A binder for this site on a DUF3849 domain-containing protein from Eubacteriales faces a mixed surface. Nonpolar residues such as I180, V181, M247 and I251 invite hydrophobic packing, but the site also holds charged side chains and exposed backbone, which are costly to bury without hydrogen-bond partners.

Target sequence: MYEQRLPIEEWKAKKQAELKETIAAQKSALQEVVQDGQRLADYLYGRGRLGSHITSGNAALVLQTLPQAWAVLTAKGWDQFGRRVNKGAKGIPQLVRVNGYYNVNSIFDVSMTYGNKPYPILEIKPELMDKAIKELERLSPVNIVYQNEGVVGYDAEQRALVFPPAMLKQEVLARLPAEIVIATAEQCEPGIAQEPYMRKTAMAVSVEFCGRFALPMPDTAAAVLDRMSDHIPPGEERKALEEIREMAVTIGDTVEKALGLQRGQSAPQRDEAR

Starting minibinder: GILVFSRFLEVAGGNPDDAYSAMFKHIVDYLKALGDNPGLSLEEKSEIHDRLAREYIAKEAKAHA

The predicted pose of the binder on its target:
Amino acid sequence: MYEQRLPIEEWKAKKQAELKETIAAQKSALQEVVQDGQRLADYLYGRGRLGSHITSGNAALVLQTLPQAWAVLTAKGWDQFGRRVNKGAKGIPQLVRVNGYYNVNSIFDVSMTYGNKPYPILEIKPELMDKAIKELERLSPVNIVYQNEGVVGYDAEQRALVFPPAMLKQEVLARLPAEIVIATAEQCEPGIAQEPYMRKTAMAVSVEFCGRFALPMPDTAAAVLDRMSDHIPPGEERKALEEIREMAVTIGDTVEKALGLQRGQSAPQRDEAR
Amino acid sequence: GILVFSRFLEVAGGNPDDAYSAMFKHIVDYLKALGDNPGLSLEEKSEIHDRLAREYIAKEAKAHA
Repeated sequence: MYEQRLPIEEWKAKKQAELKETIAAQKSALQEVVQDGQRLADYLYGRGRLGSHITSGNAALVLQTLPQAWAVLTAKGWDQFGRRVNKGAKGIPQLVRVNGYYNVNSIFDVSMTYGNKPYPILEIKPELMDKAIKELERLSPVNIVYQNEGVVGYDAEQRALVFPPAMLKQEVLARLPAEIVIATAEQCEPGIAQEPYMRKTAMAVSVEFCGRFALPMPDTAAAVLDRMSDHIPPGEERKALEEIREMAVTIGDTVEKALGLQRGQSAPQRDEAR
Repeated sequence: GILVFSRFLEVAGGNPDDAYSAMFKHIVDYLKALGDNPGLSLEEKSEIHDRLAREYIAKEAKAHA
């Protein structure tokens, strides 16, 4: 990449303009993703897929540019991992904090790189699903019960998370983060599970969790998330989406740690069974 | 149990957006506490919830005073 050398004052002005443009672009992208349930579901799933360290605004710009993005690093980050950014690839702007000040750098999805070293995919394989469910149960304020009777999900009468015994483990995993959030919120305020915003927020947490671990999101996700913008004051989209992210990341970090799953920049998966 | 949403709504002057935000922050802290402490009974989880809820309500009451 070639950059024309500018006088120091002109360079500072260019960097300030770039920063202002990036902040405004993030605000606009976040307003767009909340417009309907399908857009919001896709954003949350993609944000989960991008990992625990990406902010709401940075994720919005990445997914707006490349909806199927799943692993983003700076050019230096890719080089340290063992891949190189394709010649001529156009970076996606990322808002970062450098020495206490906000700045803008460029990030690139794995699809914009080349090399023989594959980037690891974070997923919960079938043999780990029981362990993942057990770890989510540790985060639940109430017991999980497998039965055909009662309300599926949080059942206030039983004070339990209820699932049909025949429900697939991946479907239980997809629903558990939402139901844990609901059950916890019910401790804060009995009856709050009936509020649409509470239901939509809980589903949002589950969708992001699903994206992180490559699980199919609940079939009803887009329908539940629809009209979530009715509950978000204009200009507060970043705050609402960041609140969802914090809950989803907290749950996801606990599960990832417990399962020994890691997405390292310099620690590729090794096949020890050859 | 502690009614975090209702109590925070009173402290925040009736703004439900602030009440939701406070509840979500409490939920995050509660989930972190459970994640850091394996083997908790349901009673122990309830005690953690109540303690953290009291701390949040007290903190927000000072912020509005």

The binder has three helices, with the second supplying most of the contacts. Residues numbered above 65 always belong to the target, and all substitutions are in the binder. Every structure and outcome here is a computed prediction, so real binding may differ. Each design is built on and compared with the template, the best sequence so far.

## Design 1: D17S, I27M, H49F

Computationally, the binder carrying these substitutions binds comparably to the template. On helix 2, S17 keeps the contact with P233 and adds a hydrogen bond to E236, while M27 trades M247 for V181. On helix 3, F49 rests against Q187 and C188, just as histidine does. The starting sequence remains the template.

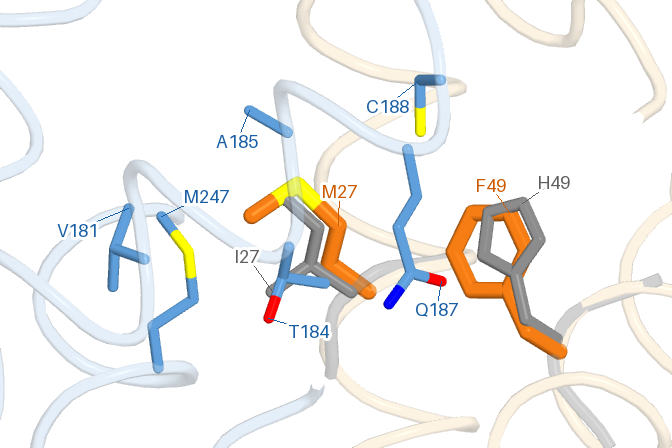
I27M and H49F near target V181, T184, Q187 and C188, with old side chains gray, new ones orange and target residues blue. These views use one predicted model apiece and draw its polar contacts as dashes; the text follows the consensus of the predictions, so the two can differ.

## Design 2: P16E, L31W, G35A

Relative to the template, this set makes the predicted interaction stronger. In helix 2, L31 packs only on I251, whereas W31 also reaches L139, I180, V181, T184, M247 and T250, and hydrogen-bonds to T184. Tryptophan's broad ring and polar NH suit such a mostly nonpolar pocket.

A35 gains a hydrogen bond from its backbone to R138, and alanine generally steadies a helix better than glycine. Position 16 makes no lasting contact either way. The credit cannot be divided, and all three substitutions enter the template.

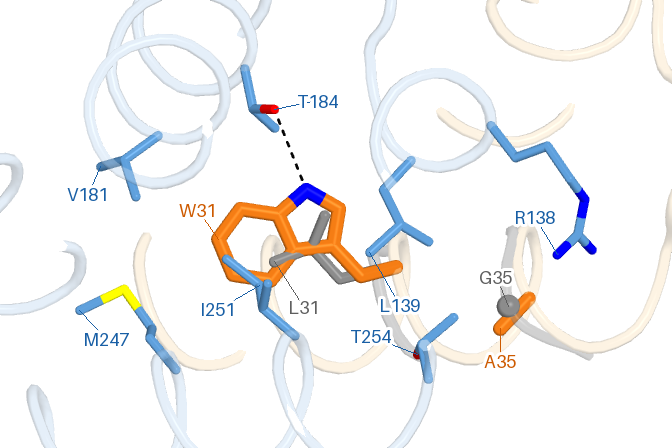
L31W and G35A with target R138, L139, V181, T184, M247 and I251.

## Design 3: M23E, K32E, L34A

From what the model says, these substitutions likely diminish binding severely. No reliable bound arrangement emerges, so only the old contacts offer clues: M23 lies on C188 and I192, K32 on T250, and L34 on L139. A carboxylate in place of methionine could be costly on that nonpolar patch, though the charge reversal at 32 or the shortened side chain at 34 may also matter.

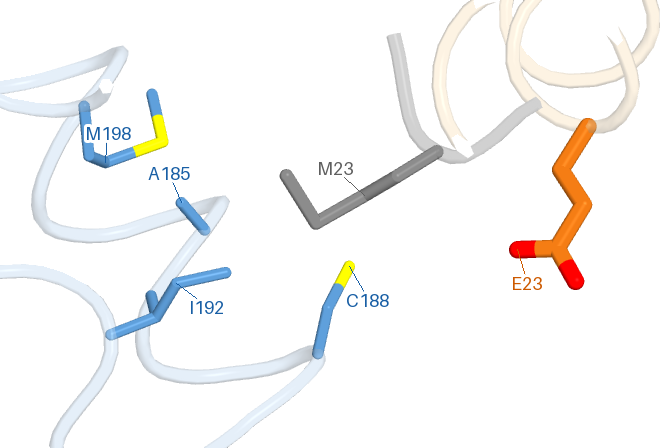
M23E laid onto the earlier design's pose, beside target A185, C188, I192 and M198.

## Design 4: V4I, F5I, Y30M

In the modelled complex, this trio renders the binder less sticky toward the target. In the template, V4 and F5 of helix 1 form backbone hydrogen bonds with C188, and the F5 ring covers E189 and I192. Neither isoleucine holds a steady contact, suggesting that hydrophobicity alone is not enough here. M30 also gives up tyrosine's packing on T184 and hydrogen bond to Q187.

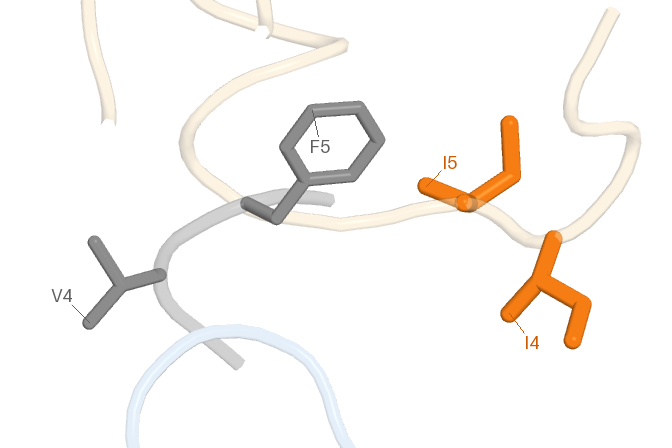
F5I and V4I, with the old binder laid onto the new pose and no target residue close enough to draw.

## Design 5: L3H, A35I, P38M

The binder with these changes is computed to bind about as well as the template. Near the N-terminus, H3 hydrogen-bonds to C188 and E189. I35 adds packing on L139 and T254, and M38, in the loop after helix 2, settles against R138. These gains may be offset by V28 and K32 leaving T250, and the template stays.

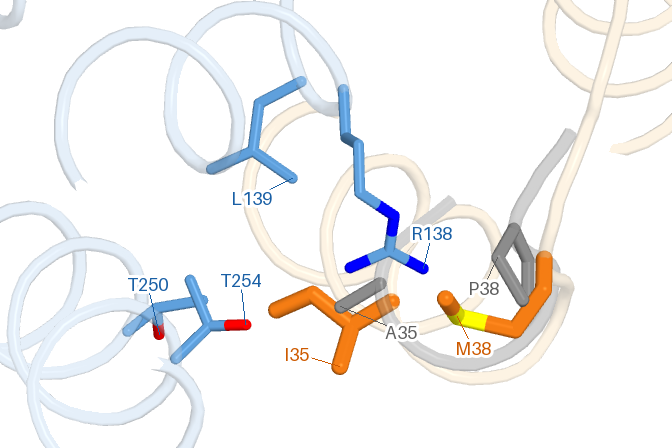
A35I and P38M with target R138, L139, T250 and T254.

## Design 6: L3A, Y30R, K32P

Against the template, these substitutions make the predicted interaction much weaker. Position 3 stays peripheral, but R30 only grazes T184 and Q187, which tyrosine engages directly. P32 still touches T250, yet proline lacks the backbone NH a helix needs. Distortion of helix 2 could explain why neighbouring V28, W31 and L34 all lose contacts.

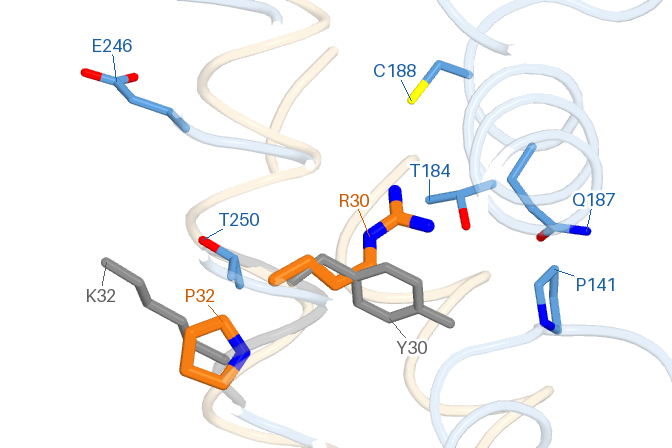
Y30R and K32P with target T184, Q187, E246 and T250.

## Design 7: I2A, M23L, I27M

The model suggests this combination has no real effect on binding. Position 2 only brushes the target before and after. L23 keeps C188 but lets go of I192, and M27 exchanges C188 for V181 while staying on T184 and A185. These nonpolar swaps appear to be tolerated, but none is carried forward.

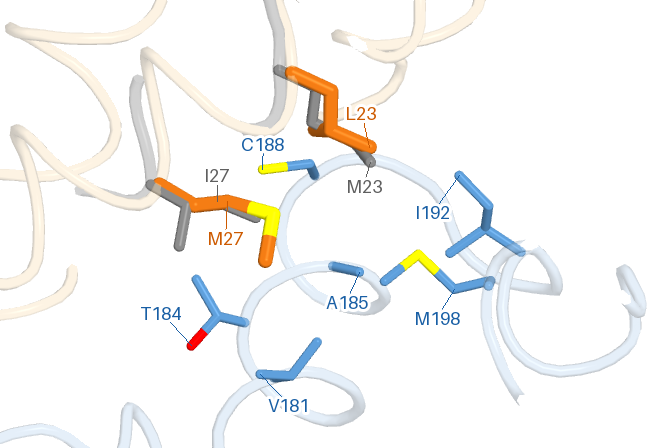
I27M and M23L with target V181, T184, A185, C188 and I192.

## Design 8: F5Q, N37G, S46L

In the prediction, these changes leave the binder far less sticky. Polar Q5 loses the contacts of the phenyl ring, and both V4 and S6 lose backbone hydrogen bonds to the target. G37 gains a backbone hydrogen bond to R138 and L46 packs on Q187, evidently without compensating. As in design 4, replacing F5 coincides with helix 1 losing its usual hold.

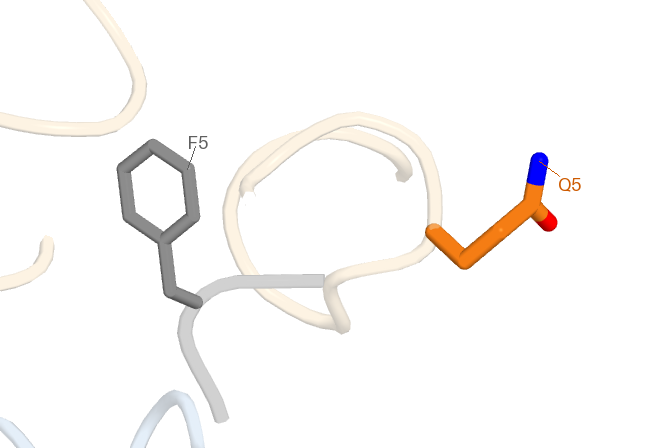
F5Q, with the old binder laid onto the new pose and no target residue near enough to show.

## Design 9: F8L, P38Y, H49F

Computationally, this binder compares favorably with the template. P38 hardly reaches R138, whereas Y38 packs against it, as aromatic rings often do with arginine. Next door, the N37 backbone gains a hydrogen bond to the same residue. F49 keeps histidine's contacts with Q187 and C188, and position 8 has no steady contact before or after.

The closer fit around R138 is a plausible cause, although no design isolates it. All three substitutions join the template.

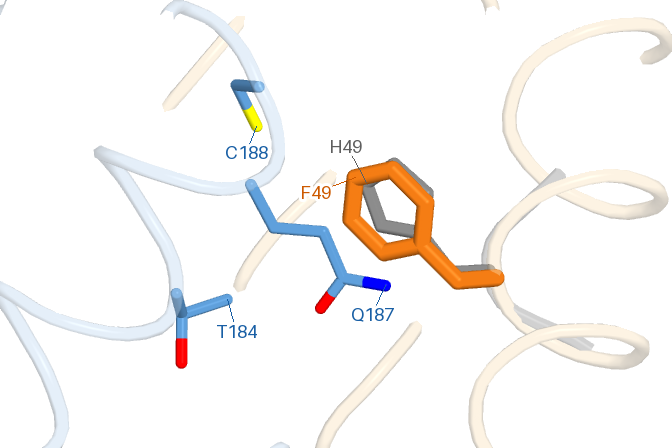
H49F with target T184, Q187 and C188.

## Design 10: L3M, I27M, A35S

Relative to the new template, the predicted interaction is neither stronger nor weaker. M3 packs on P190, which leucine only skims, and M27 again swaps C188 for V181. S35 retains the backbone bond to R138 and hydrogen-bonds to T254. Such an exposed bond may be worth little more than the bonds to water it replaces. The template is unchanged.

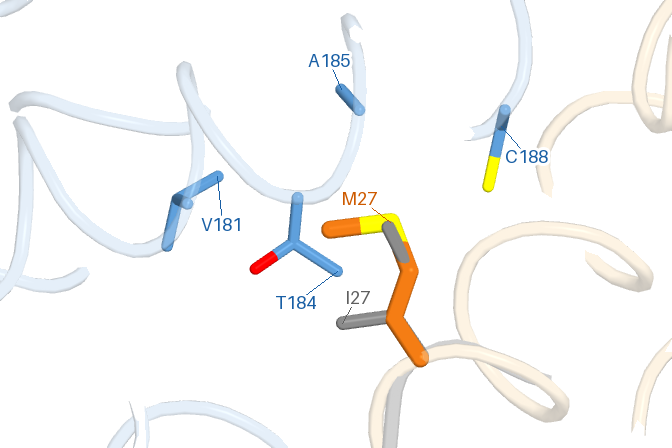
I27M with target V181, T184, A185 and C188.

## Design 11: D17S, I27F, V28I

By the model's account, these substitutions likely cut binding sharply. F27 abandons T184 and A185 for a region including T201, V205 and I244, while I28 leaves E246, M247 and T250 to take over T184 and A185. S17 loses P233. The exchange of partners suggests that helix 2 has to reseat, perhaps because a rigid ring cannot fit where isoleucine or flexible methionine can.

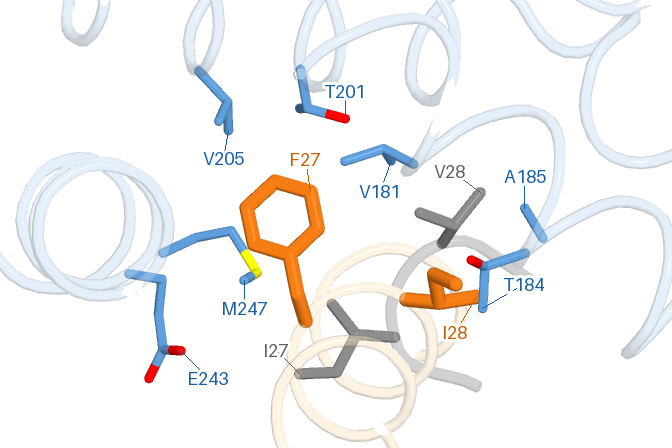
I27F and V28I, with the old binder laid onto the new pose, near target V181, T184, A185, T201 and M247.

## Design 12: D17N, F24K, K32N

As modelled, this set makes the binder no more or less sticky. F24, in the middle of helix 2, spans Y197, M198, T201, E243 and M247. K24 keeps part of that packing and adds a salt bridge with E243 and a hydrogen bond to Y197, so charge pairing may make up for the missing ring. N17 stays on P233, N32 drifts from T250, and nothing is kept.

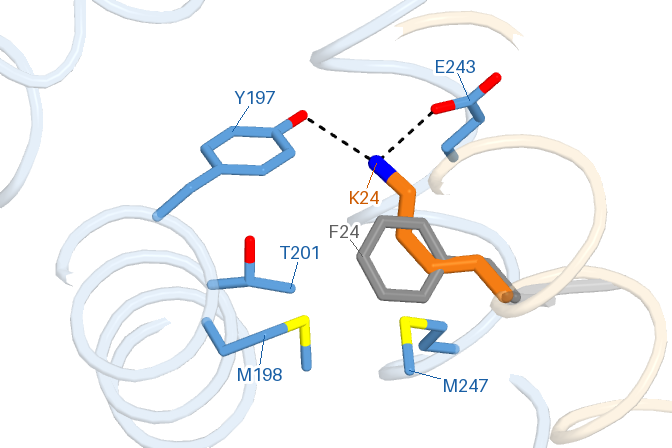
F24K with target Y197, M198, T201, E243 and M247.

## Design 13: F5R, F24Y, K45L

The binder carrying these three is computed to bind far worse than the template. R5 forms a salt bridge with E189 but loses I192 and the backbone bond to C188. Y24 gains a hydrogen bond to T201 and loses Y197. In helix 3, K45 donates hydrogen bonds to the backbone of E137, R138 and S140, something leucine's side chain cannot do. The losses at 5 and 45 are both plausible causes.

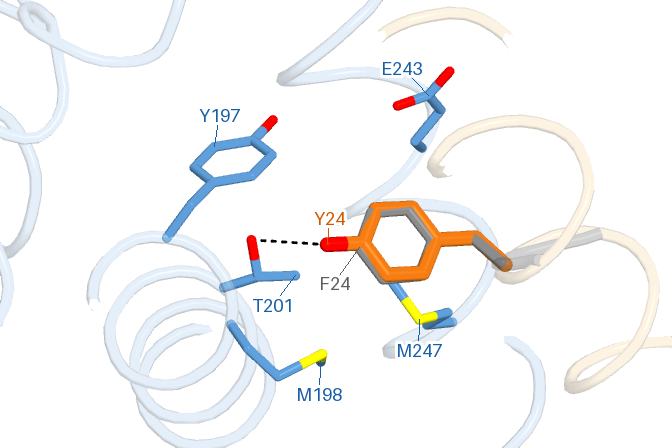
F24Y with target Y197, M198, T201, E243 and M247.

## Design 14: V4A, K45E, F49Y

Compared with the template, these changes make the predicted interaction far weaker, and the binder shifts position. A4 scarcely reaches C188, and Y49 leaves Q187 and C188. E45 merely grazes the target's S52. A carboxylate cannot donate hydrogen bonds to backbone carbonyls, so both replacements of K45 fit a need for a donor there, though neither is tested alone.

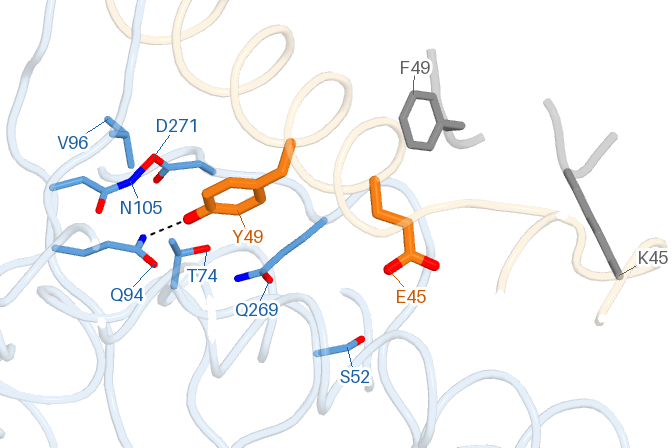
F49Y and K45E, with the old binder laid onto the new pose, near target S52, T74, Q94, V96 and N105.

## Design 15: H26M, W31F, A35V

According to the model, these substitutions likely leave binding about the same. F31 retains I180, V181 and I251 but loses tryptophan's wider reach and its hydrogen bond to T184. V35 adds packing on T254, and position 26 stays marginal. Either the smaller ring suffices or other gains compensate, so the indole's hydrogen bond appears dispensable. The template keeps W31.

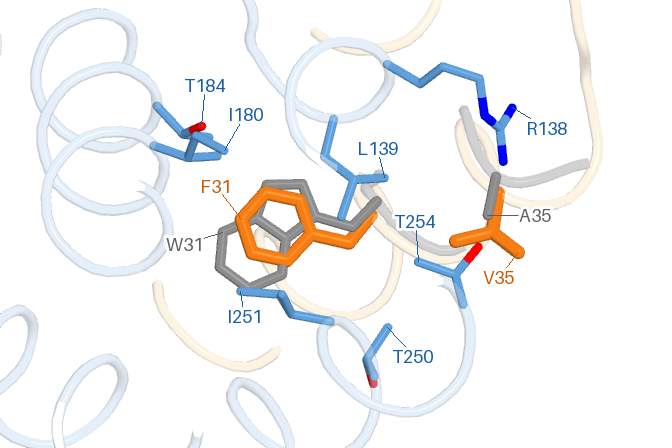
W31F and A35V with target R138, L139, I180, T184, I251 and T254.

## Design 16: I2V, Y20F, M23I

In the computed complex, this trio renders the binder much less sticky. V2 remains peripheral, F20 adds E195 and M198 to tyrosine's contacts, and I23 trades I192 for A185 and M198. Meanwhile V4 loses C188 and F5 loses E189. Isoleucine branches closer to the backbone than methionine or leucine and might disturb nearby helix 1, but the contacts do not settle the cause.

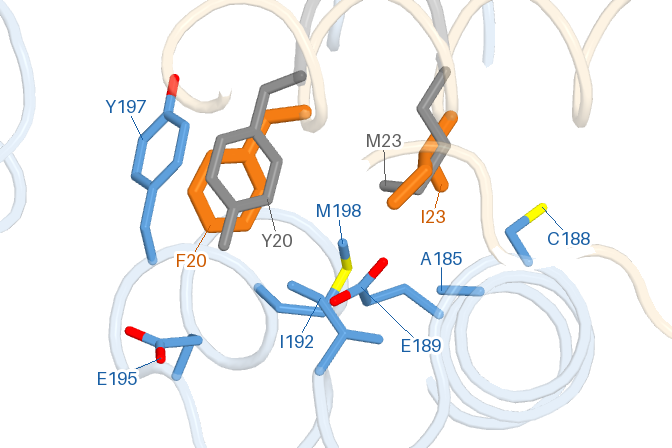
M23I and Y20F with target A185, C188, I192, E195, Y197 and M198.

## Design 17: D17L, A35G, L42S

Computationally, this binder compares unfavorably with the template. L17 extends from P233 to Y197 and E236, while F24 loses Y197 and E243. G35 gives up the backbone bond to R138, which alanine, isoleucine, serine and valine can all make, perhaps because glycine loosens the helix end. In helix 3, the small, polar S42 loses leucine's packing on V142 and N143.

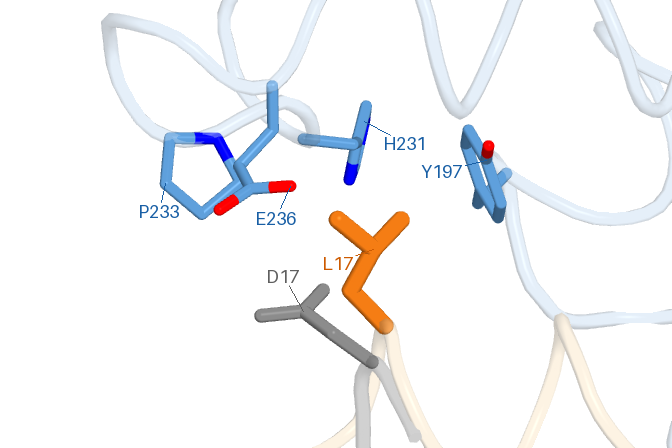
D17L with target Y197, H231, P233 and E236.

## Design 18: L3M, Y30H, N37H

Relative to the template, these substitutions leave the predicted interaction essentially level. M3 again packs on P190, and H37 preserves asparagine's backbone bond to R138. H30 only skims T184, where tyrosine packs, so close contact there seems optional. The template stands.

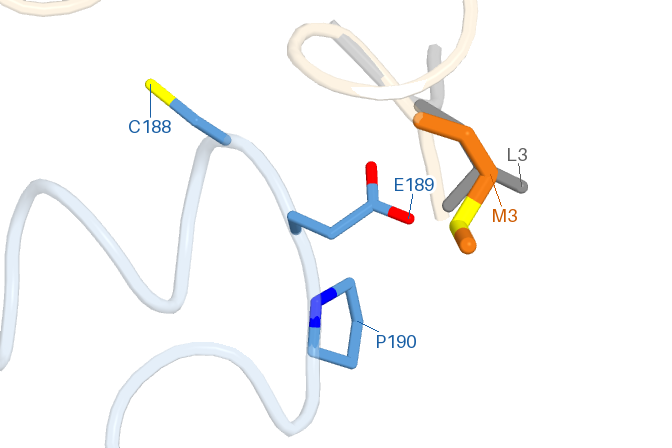
L3M with target C188, E189 and P190.

## What the target wants

The best design overall is design 9, which carries F8L, P16E, L31W, G35A, P38Y and H49F. It is predicted to bind better than the start, with a confidently modelled interface.

Final sequence: GILVFSRLLEVAGGNEDDAYSAMFKHIVDYWKALADNYGLSLEEKSEIFDRLAREYIAKEAKAHA

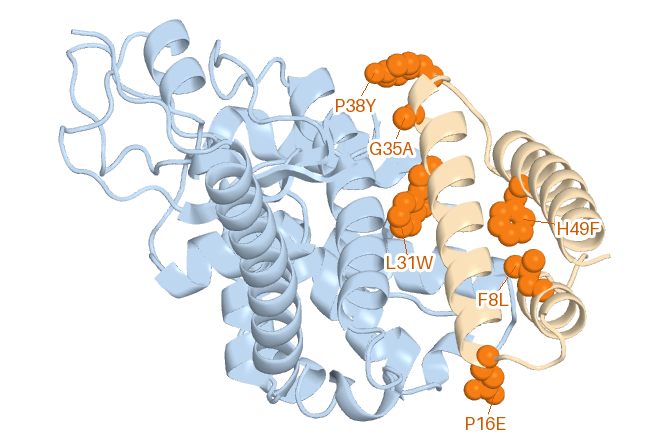
The whole final complex, with the target pale blue, the binder pale orange and side chains that differ from the start as orange spheres.

The predictions favor a largely nonpolar face on helix 2. That means an aromatic ring at 31 for the I180, V181 and I251 pocket, isoleucine or methionine at 27 over T184 and A185, and methionine or leucine at 23 against C188. Position 24 accepts phenylalanine, or a lysine that pairs with E243.

Around that core, they favor V4 and F5 holding helix 1 against C188 and E189, and K45 bonding to the backbone of E137, R138 and S140. Every design replacing one of these is predicted to bind worse. The favored arrangement also has a non-glycine residue at 35, tyrosine at 38 against R138, leucine at 42 on V142, and phenylalanine or histidine at 49 over Q187 and C188.

The computed results argue against proline in the middle of helix 2, glutamate or isoleucine at 23, and phenylalanine at 27, although each appears only alongside other substitutions. Extra contacts at the edge, as at position 3, bring no clear predicted gain.